Designing a nanobody against a STAS domain protein

A tryptophan on a helix, lying beside a beta strand, marks the site considered here on a STAS domain-containing protein from Chromobacteriaceae. The binder is a nanobody of 121 residues. Every structure and binding effect below is computed rather than measured.

Target sequence: MALSIIAGHEQTIYQAAQWRAELDAALRSGEDILLDLSAIEEIDCAGAQVLLWLQREGARLERRVELLSPSRALGAFLLLMGMEDELAFTRGGGGDGS

Starting nanobody: QVQLVESGGGLVQAGGSLRLSCAASGFTSGIRFMGWYRQAPGKQRELVAAIKRNGEIRYADFVKGRFTISRGNAKNTVYLQMNSLSVEDTAVYYCATEIRFPGSTVSFRYWGQGTQVTVSS

The predicted pose of the binder on its target:
């Protein structure tokens, strides 16, 4: 069963430790993760590092992690920092996973 | 831990009406919205109607005034009154909610198991 998780509006240095801890707990539950990124309005390098960590850790644990529907703010940040190819977003997003 | 229980589906003739109910149990104080989605065979799940914590209501364009979403007094129950049903409304209808726990950087989306609505001509 996949967990459907929606990232909050702000994912910056002020949230990064808690965000990582919450996503780590989700990974440790043993379930696949569908992370909806459409609500992100503010992000910085710390927030982007949490996403990179999640992708790498999911792969290491052989866990399905899907990064869905990146917001305009997230897309703009990744473009600004030249990071567009470092994160793999899932096409066709949406819906209950399983 | 949140559970959603739908009821009210069934078989109905075209032009008829049904009323769907959904009750949330478990942690409900963090509900950000409750609503209804539907999924017809071979199609993607699509929003039908939703009501946010603040009372704001949204309907999909295909509803065209035929359905009305409402909320019970305790705000953990949602209803969908479906009038003027057509064969195109045949689908499994799912209750859905989004919950934000205090202090969390994320929200969780929860789904009911669904209730079948079948409209015959």
């Amino acid at each position: 069963m996949a967990l459907s998780i929606i990232a909050g509006h702000e994912q910056t240095i002020y949230q990064a430790a808690q965000w990582r801890a919450e996503l780590d707990a989700a990974l440790r539950s043993g379930e696949d993760i569908l992370l909806d990124l459409s609500a992100i309005e503010e992000i910085d390098c710390a927030g982007a590092q949490v996403l990179l960590w999640l992708q790498r850790e999911g792969a290491r644990l052989e866990r399905r992690v899907e990064l869905l529907s990146p917001s305009r703010a997230l897309g703009a940040f990744l473009l600004l920092m030249g990071m567009e190819d470092e994160l793999a977003f899932t096409r066709g997003g949406g819906g209950d996973g399983s | 831990q949140v559970q959603l229980v739908e009821s009210g589906g069934g078989l109905v003739q075209a032009g008829g009406s049904l009323r769907l109910s959904c009750a949330a149990s478990g942690f409900t104080s963090g509900i950000r919205f409750m609503g209804w989605y539907r999924q017809a065979p071979g199609k993607q799940r699509e929003l039908v109607a939703a009501i946010k914590r603040n009372g704001e209501i949204r309907y999909a364009d295909f509803v065209k005034g035929r359905f009305t979403i409402s909320r019970g007094n305790a705000k953990n129950t949602v209803y969908l009154q479906m009038n003027s049903l057509s064969v195109e409304d045949t689908a499994v209808y799912y209750c859905a909610t989004e919950i934000r726990f205090p202090g969390s950087t994320v929200s969780f989306r929860y789904w009911g198991q669904g209730t079948q609505v079948t409209v015959s001509s």

Numbering is sequential along each chain, with no antibody scheme, and residues belong to the binder unless marked as the target's. At the start, the CDR3 loop pairs with the target's strand, Ser107 and Arg109 making backbone hydrogen bonds to target Ile6 and Ser4 respectively. Thr105 rests against the helix at target Gln15, Gln18 and Trp19. Each design is made from, and compared with, the best so far, called the baseline.

Q: Is the Val106His design predicted to bind more tightly or more loosely than the baseline?

A: Far more loosely. Val106 in CDR3 lies against target Ile5 and Ile6, and with histidine no reliable binding pose emerges. A larger, polar ring may suit those greasy neighbors poorly in this version of the loop. Valine stays.

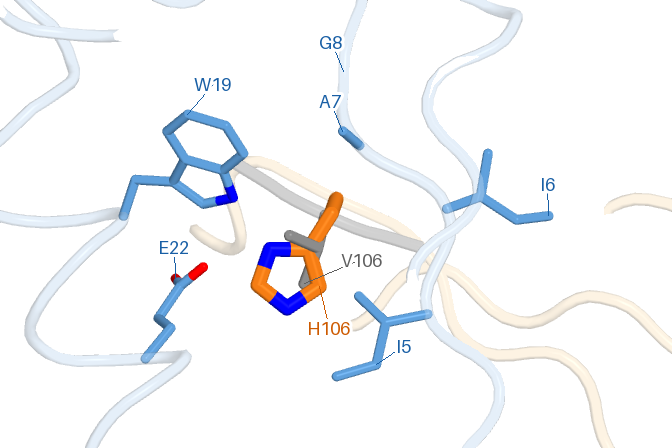
Val106His near target Ile5, Ile6 and Trp19, with the old side chain gray, the new one orange and target residues blue. Only one of the repeated predictions is pictured each time, with dashes for its possible hydrogen bonds; a bond that most other predictions lack is treated as absent in the text.

Q: How would you classify the predicted effect of Arg100Ser + Ser104Thr + Arg109Phe on affinity?

A: Strongly affinity-reducing. In the baseline's CDR3, Ser104 hydrogen-bonds to target Glu22, Arg109 holds the strand and Arg100 has no lasting contact. The design cannot be placed with confidence, so it is dropped with the cause unresolved.

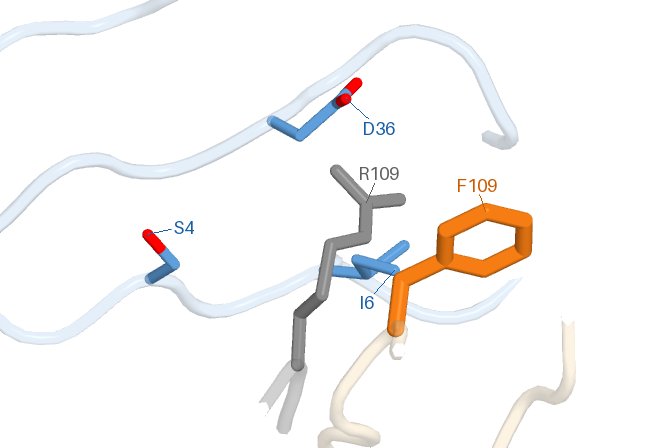
Arg109Phe with target Ser4, Ile6 and Asp36.

Q: Would you expect Ser104Arg + Ser107Ile to improve, impair or maintain binding?

A: It is predicted to impair binding greatly. The serines contact target Glu22 and Ile6 respectively, and their replacements leave no dependable pose. Added bulk may crowd the loop at either position. The baseline stands.

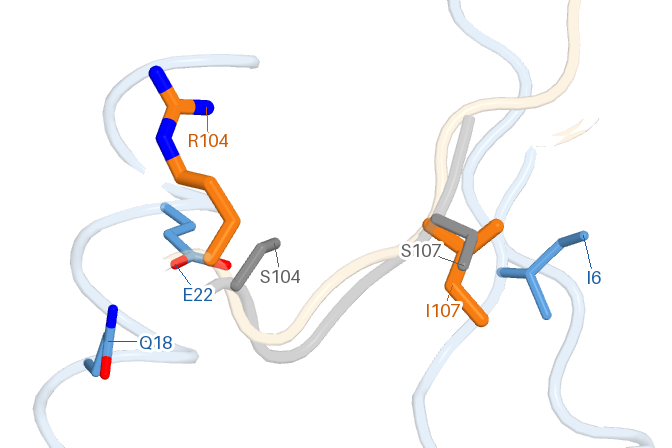
Ser107Ile and Ser104Arg with target Ile6, Gln18 and Glu22.

Q: Does Phe33Arg + Arg109Ile tighten or loosen predicted binding?

A: It tightens it. Ile109 keeps the backbone bond to target Ser4 and packs against that residue as well as target Ile6, although Ser107 loses its packing there. Arg33 in CDR1 only grazes target Ile6, where phenylalanine had no steady contact. Beta-branched isoleucine plausibly suits strand pairing, but the edits share the credit, and both carry forward.

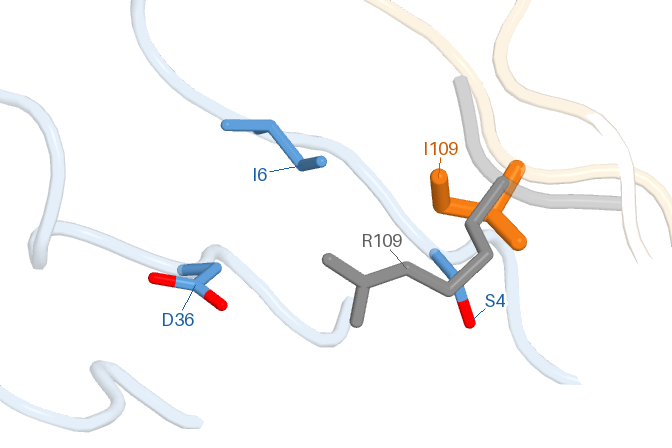
Arg109Ile with target Ser4, Ile6 and Asp36.

Q: Is Val106Ile + Phe108Ile predicted to be affinity-enhancing, affinity-reducing or neutral?

A: Affinity-enhancing. Ile106 still leans on target Ile5 and now reaches target Glu22. Its CDR3 neighbor at 108 gives up target Ile5 and merely brushes target Leu3 and Ser4. Redistributing hydrophobic bulk may seat the loop better, and the pair joins the baseline.

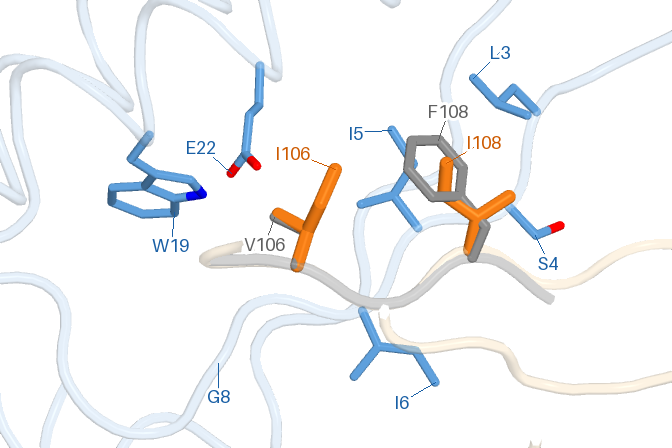
Val106Ile and Phe108Ile with target Leu3, Ser4, Ile5 and Glu22.

Q: What is your estimate for Glu98Ala?

A: It likely impairs binding, by the prediction. Glu98 in CDR3 packs against target Ile6, which alanine scarcely reaches, so glutamate's carbon stem may provide useful cover. A new salt bridge from Arg33 to target Asp96 does not compensate, and Glu98 stays.

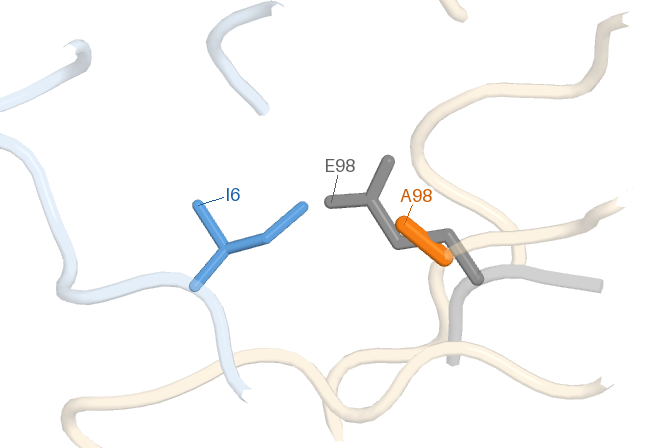
Glu98Ala with target Ile6.

Q: Should Arg100Asn + Ile106Tyr bind more tightly or more loosely?

A: Far more loosely, as modelled, and without a trustworthy pose. Arg100 only skims target Gly8, whereas Ile106 sits against target Ile5 and Glu22. Tyrosine may be too large there, though its effect is not isolated. Neither edit is kept.

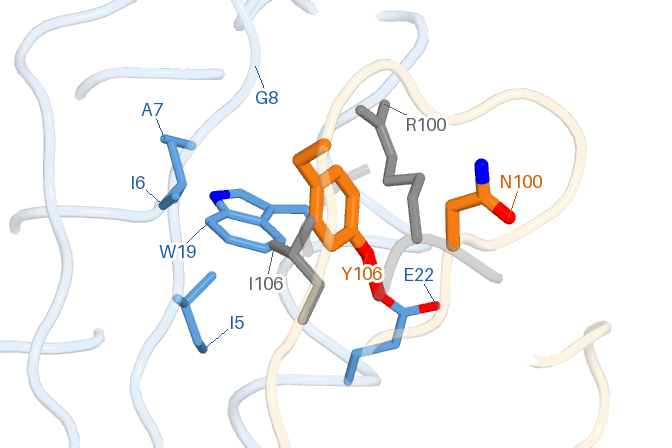
Ile106Tyr and Arg100Asn with target Ile5, Gly8, Trp19 and Glu22.

Q: How would you classify Lys52Tyr + Phe101Ile + Ser107Gly?

A: As affinity-enhancing in the prediction. Tyr52 in CDR2 gains a faint touch on target Ala39, position 101 in CDR3 still has no steady partner, and Gly107 keeps the backbone bond to target Ile6. More strikingly, the nanobody shifts. Arg33 forms a salt bridge with target Asp36 and a hydrogen bond to target Ser38, and framework Tyr37 bonds to target Asp36, while Ile106 leaves target Glu22. Removing the side chain at 107 may permit this seating, but the edits arrive together, and all carry forward.

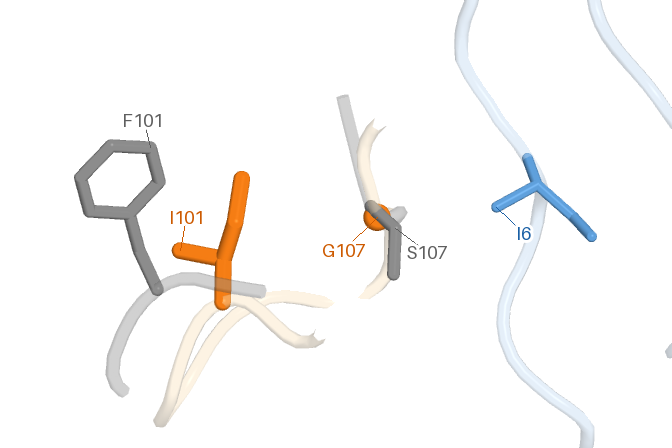
Ser107Gly and Phe101Ile with target Ile6.

Q: Does Glu98Met + Thr105Leu + Ile106His improve, impair or maintain binding?

A: It is expected to impair it. Met98 still covers target Ile6, and His106 is accommodated this time, adding packing on target Trp19 and Glu22 and a hydrogen bond to the latter. Leu105, however, lacks threonine's hydroxyl bond to target Glu22 and loses the backbone bond to target Gln11. Those losses may outweigh the gains, and the design is set aside.

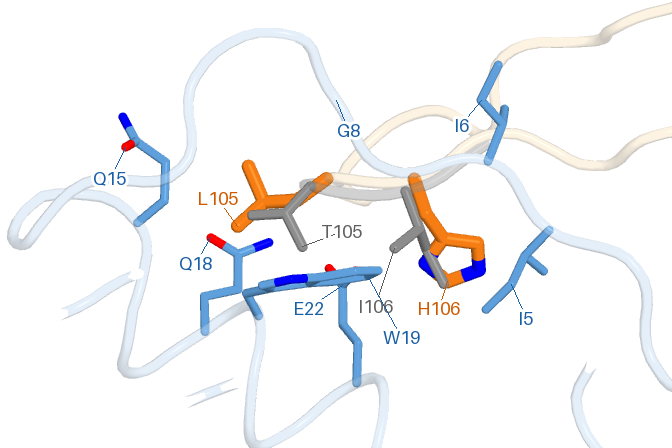
Thr105Leu and Ile106His with target Gln15, Gln18, Trp19 and Glu22.

Q: Is Arg58Leu predicted to bind more tightly or more loosely?

A: More tightly. Arg58 in CDR2 gives up a salt bridge with target Glu41, and leucine makes only glancing contact with target Ser38. Elsewhere, framework Trp111 settles onto target Leu34. An exposed salt bridge can be worth little, and the new hydrophobic packing may matter more. Leu58 enters the baseline.

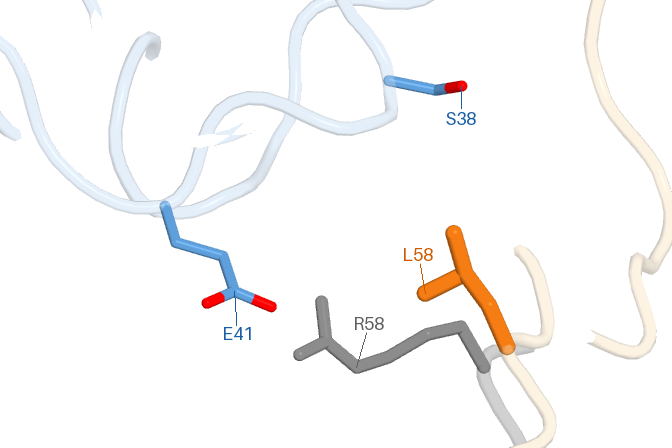
Arg58Leu with target Ser38 and Glu41.

Q: Is Gly107Arg enhancing, reducing or neutral for computed affinity?

A: Strongly reducing. Arginine keeps the backbone bond and adds packing on target Ile6, but the nanobody moves. Arg33 loses target Asp36 and Ser38, and Tyr37 loses its bond to target Asp36. This suggests that a long side chain here obstructs the seating those bonds need. Glycine stays.

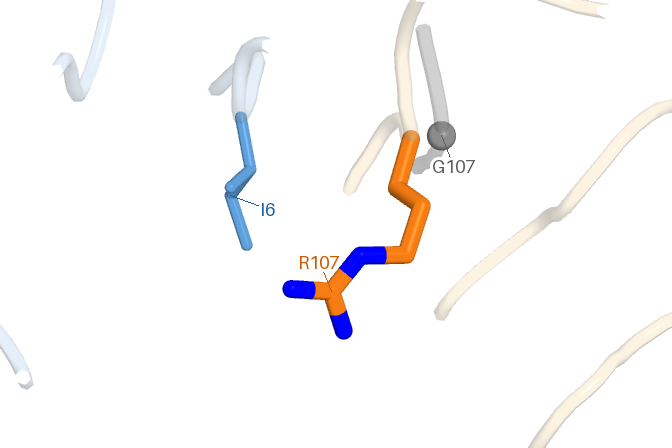
Gly107Arg with target Ile6.

Q: What would you estimate for Arg33Gly + Ser104Gly + Ile106Glu?

A: Severely impaired binding is predicted, with no credible pose. The glycines remove side chains that bond to target Asp36, Ser38 and Glu22, while glutamate puts a charge where isoleucine met target Ile5. Any of these could hurt, and none is kept.

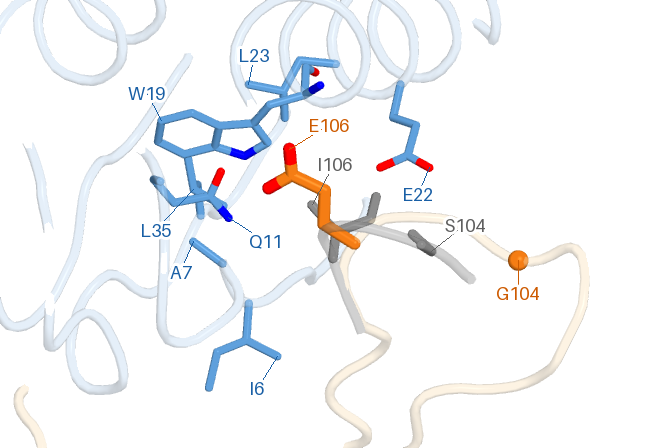
Ile106Glu and Ser104Gly, laid onto the baseline's pose, with target Ile6, Trp19 and Glu22.

Q: Does Ser104Tyr + Ile109Gly make modelled binding tighter or looser?

A: Much looser. Gly109 retains the backbone bond but sheds isoleucine's packing on target Ser4, Ile5, Ile6 and Asp36. Tyr104 rests on target Glu22 instead of hydrogen-bonding to it. Thr105 and Ile106 gain contact with that glutamate, but Thr105 loses target Gln11, Gln15 and Trp19. The fit to both strand and helix appears to suffer, so the baseline holds.

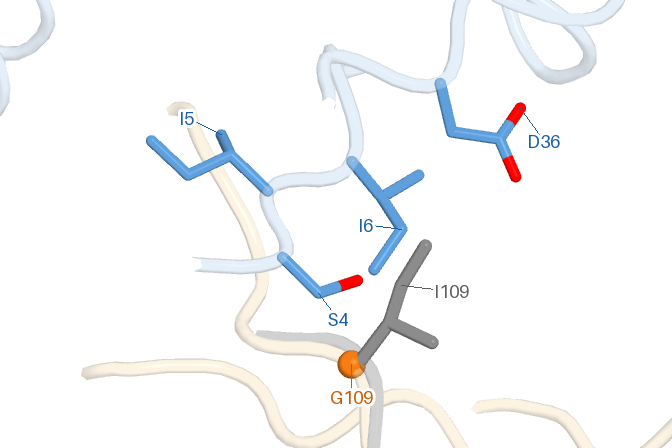
Ile109Gly with target Ser4, Ile5, Ile6 and Asp36.

Q: How would you classify Glu98Tyr + Gly107Tyr?

A: As sharply reducing predicted affinity. Both original residues meet target Ile6, and aromatic rings may overcrowd that spot, though there is no reliable pose to confirm it. The design is discarded.

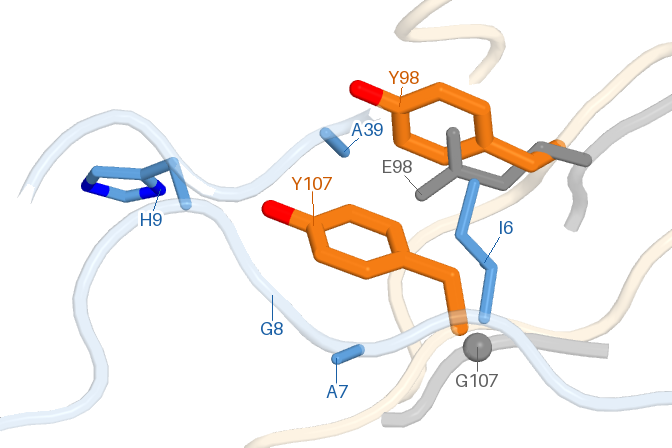
Gly107Tyr and Glu98Tyr with target Ile6, Gly8, His9 and Ala39.

Q: Would Ile99Val improve, impair or maintain predicted binding?

A: It likely maintains it. Neither side chain at this CDR3 position steadily touches the target, so trimming a methyl group plausibly matters little. Ile99 remains.

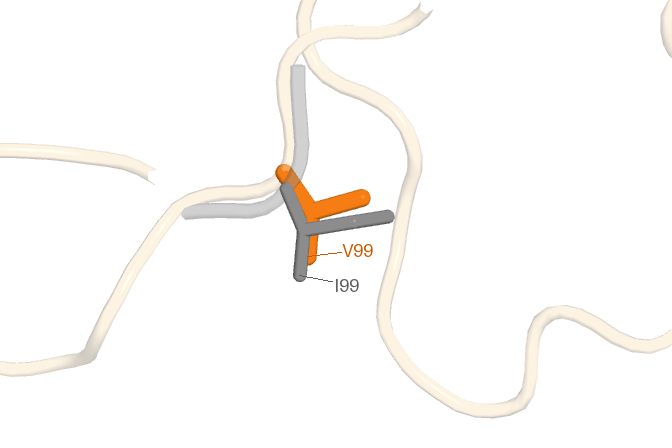
Ile99Val, with no target residue near enough to draw.

Q: Should Ser29Phe + Ile57Pro bind more tightly or more loosely?

A: More loosely, in the prediction. Neither position 29 in CDR1 nor 57 in CDR2 engages the target before or after, and Glu56 even escapes the like charge of target Glu41. The contacts do not explain this result. Both edits are dropped.

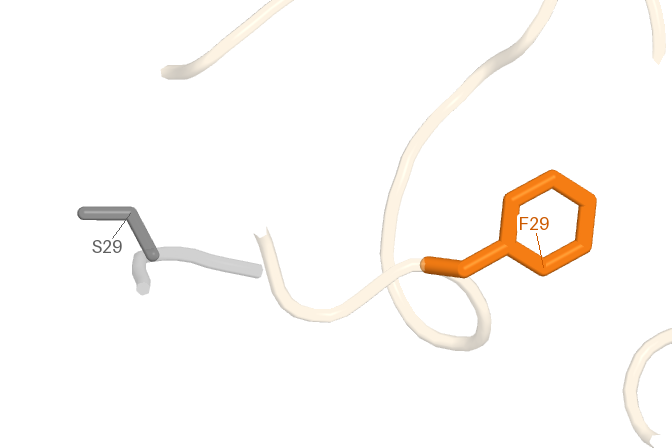
Ser29Phe, with the old binder laid onto the new pose and no target residue near enough to draw.

Q: Is Ile109Leu affinity-enhancing, affinity-reducing or neutral?

A: Neutral, as computed. Leucine keeps the backbone bond and the packing on target Ser4, Ile5, Ile6 and Asp36, although Trp111 slips off target Leu34. Aliphatic bulk seems to matter more here than where the chain branches. The baseline keeps isoleucine.

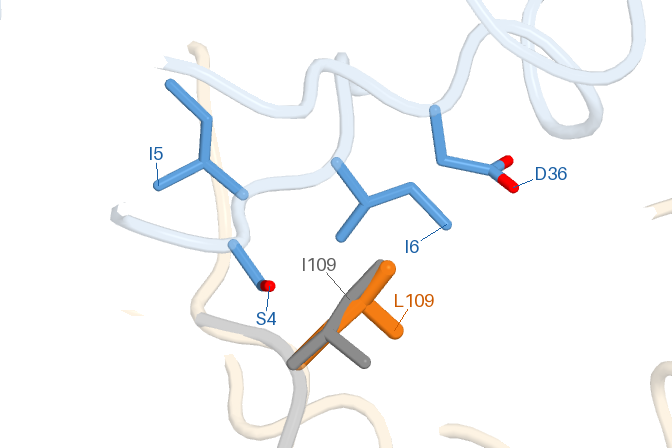
Ile109Leu with target Ser4, Ile5, Ile6 and Asp36.

Q: What is your estimate for Ile106Val + Gly107Ala?

A: It is predicted to impair binding greatly. Val106 still meets target Ile5 and Ala107 still bonds to target Ile6, so the contacts offer no explanation. Even a methyl group at 107 may be unwelcome, but the shorter side chain at 106 could contribute. Neither edit is adopted.

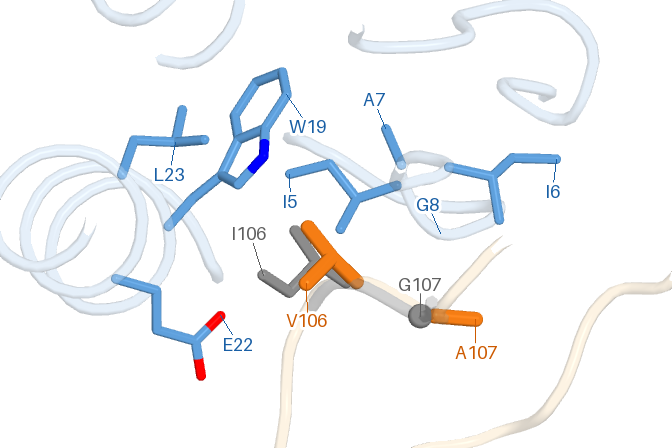
Ile106Val and Gly107Ala with target Ile5, Ile6, Trp19 and Glu22.

The best design overall carries Phe33Arg + Lys52Tyr + Arg58Leu + Phe101Ile + Val106Ile + Ser107Gly + Phe108Ile + Arg109Ile. It is predicted to bind far better than the starting nanobody, with a confidently modelled interface.

Final sequence: QVQLVESGGGLVQAGGSLRLSCAASGFTSGIRRMGWYRQAPGKQRELVAAIYRNGEILYADFVKGRFTISRGNAKNTVYLQMNSLSVEDTAVYYCATEIRIPGSTIGIIYWGQGTQVTVSS

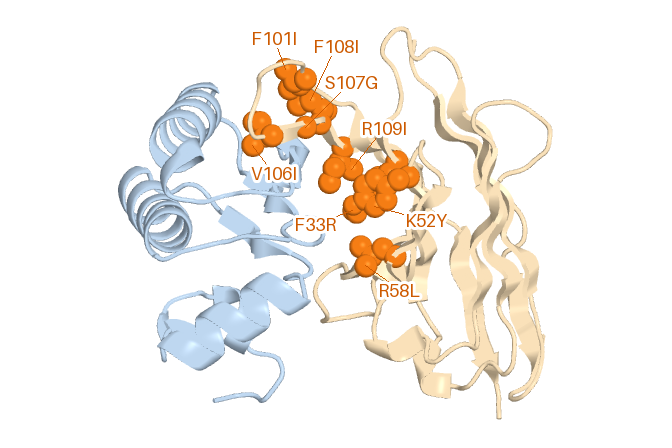
The whole final complex, with the target pale blue, the binder pale orange and side chains that differ from the start as orange spheres.

Against this target, the predictions favor a CDR3 whose backbone at 105, 107 and 109 pairs with target Gly8, Ile6 and Ser4. Along that stretch they prefer isoleucine at 106, glycine at 107, and isoleucine or leucine at 109, with a side chain at 98 long enough to cover target Ile6. At the helix, small hydroxyl-bearing Ser104 and Thr105 suit target Glu22, with Thr105 also resting on target Trp19.

Beyond that loop, the favored pose brings Arg33 and Tyr37 to target Asp36 and Trp111 to target Leu34, and leucine is preferred to arginine at 58. Framework Gln44, Leu47 and Asp61 add contacts, untested by edits, with target Leu67, Leu68, Ser69 and Arg72. The predictions argue against enlarging Gly107 or cutting Glu98 back to alanine. Mostly from combined edits, and so less certainly, they also discourage rings or charges at 106, bulk at 104 and stripping the side chain from 109.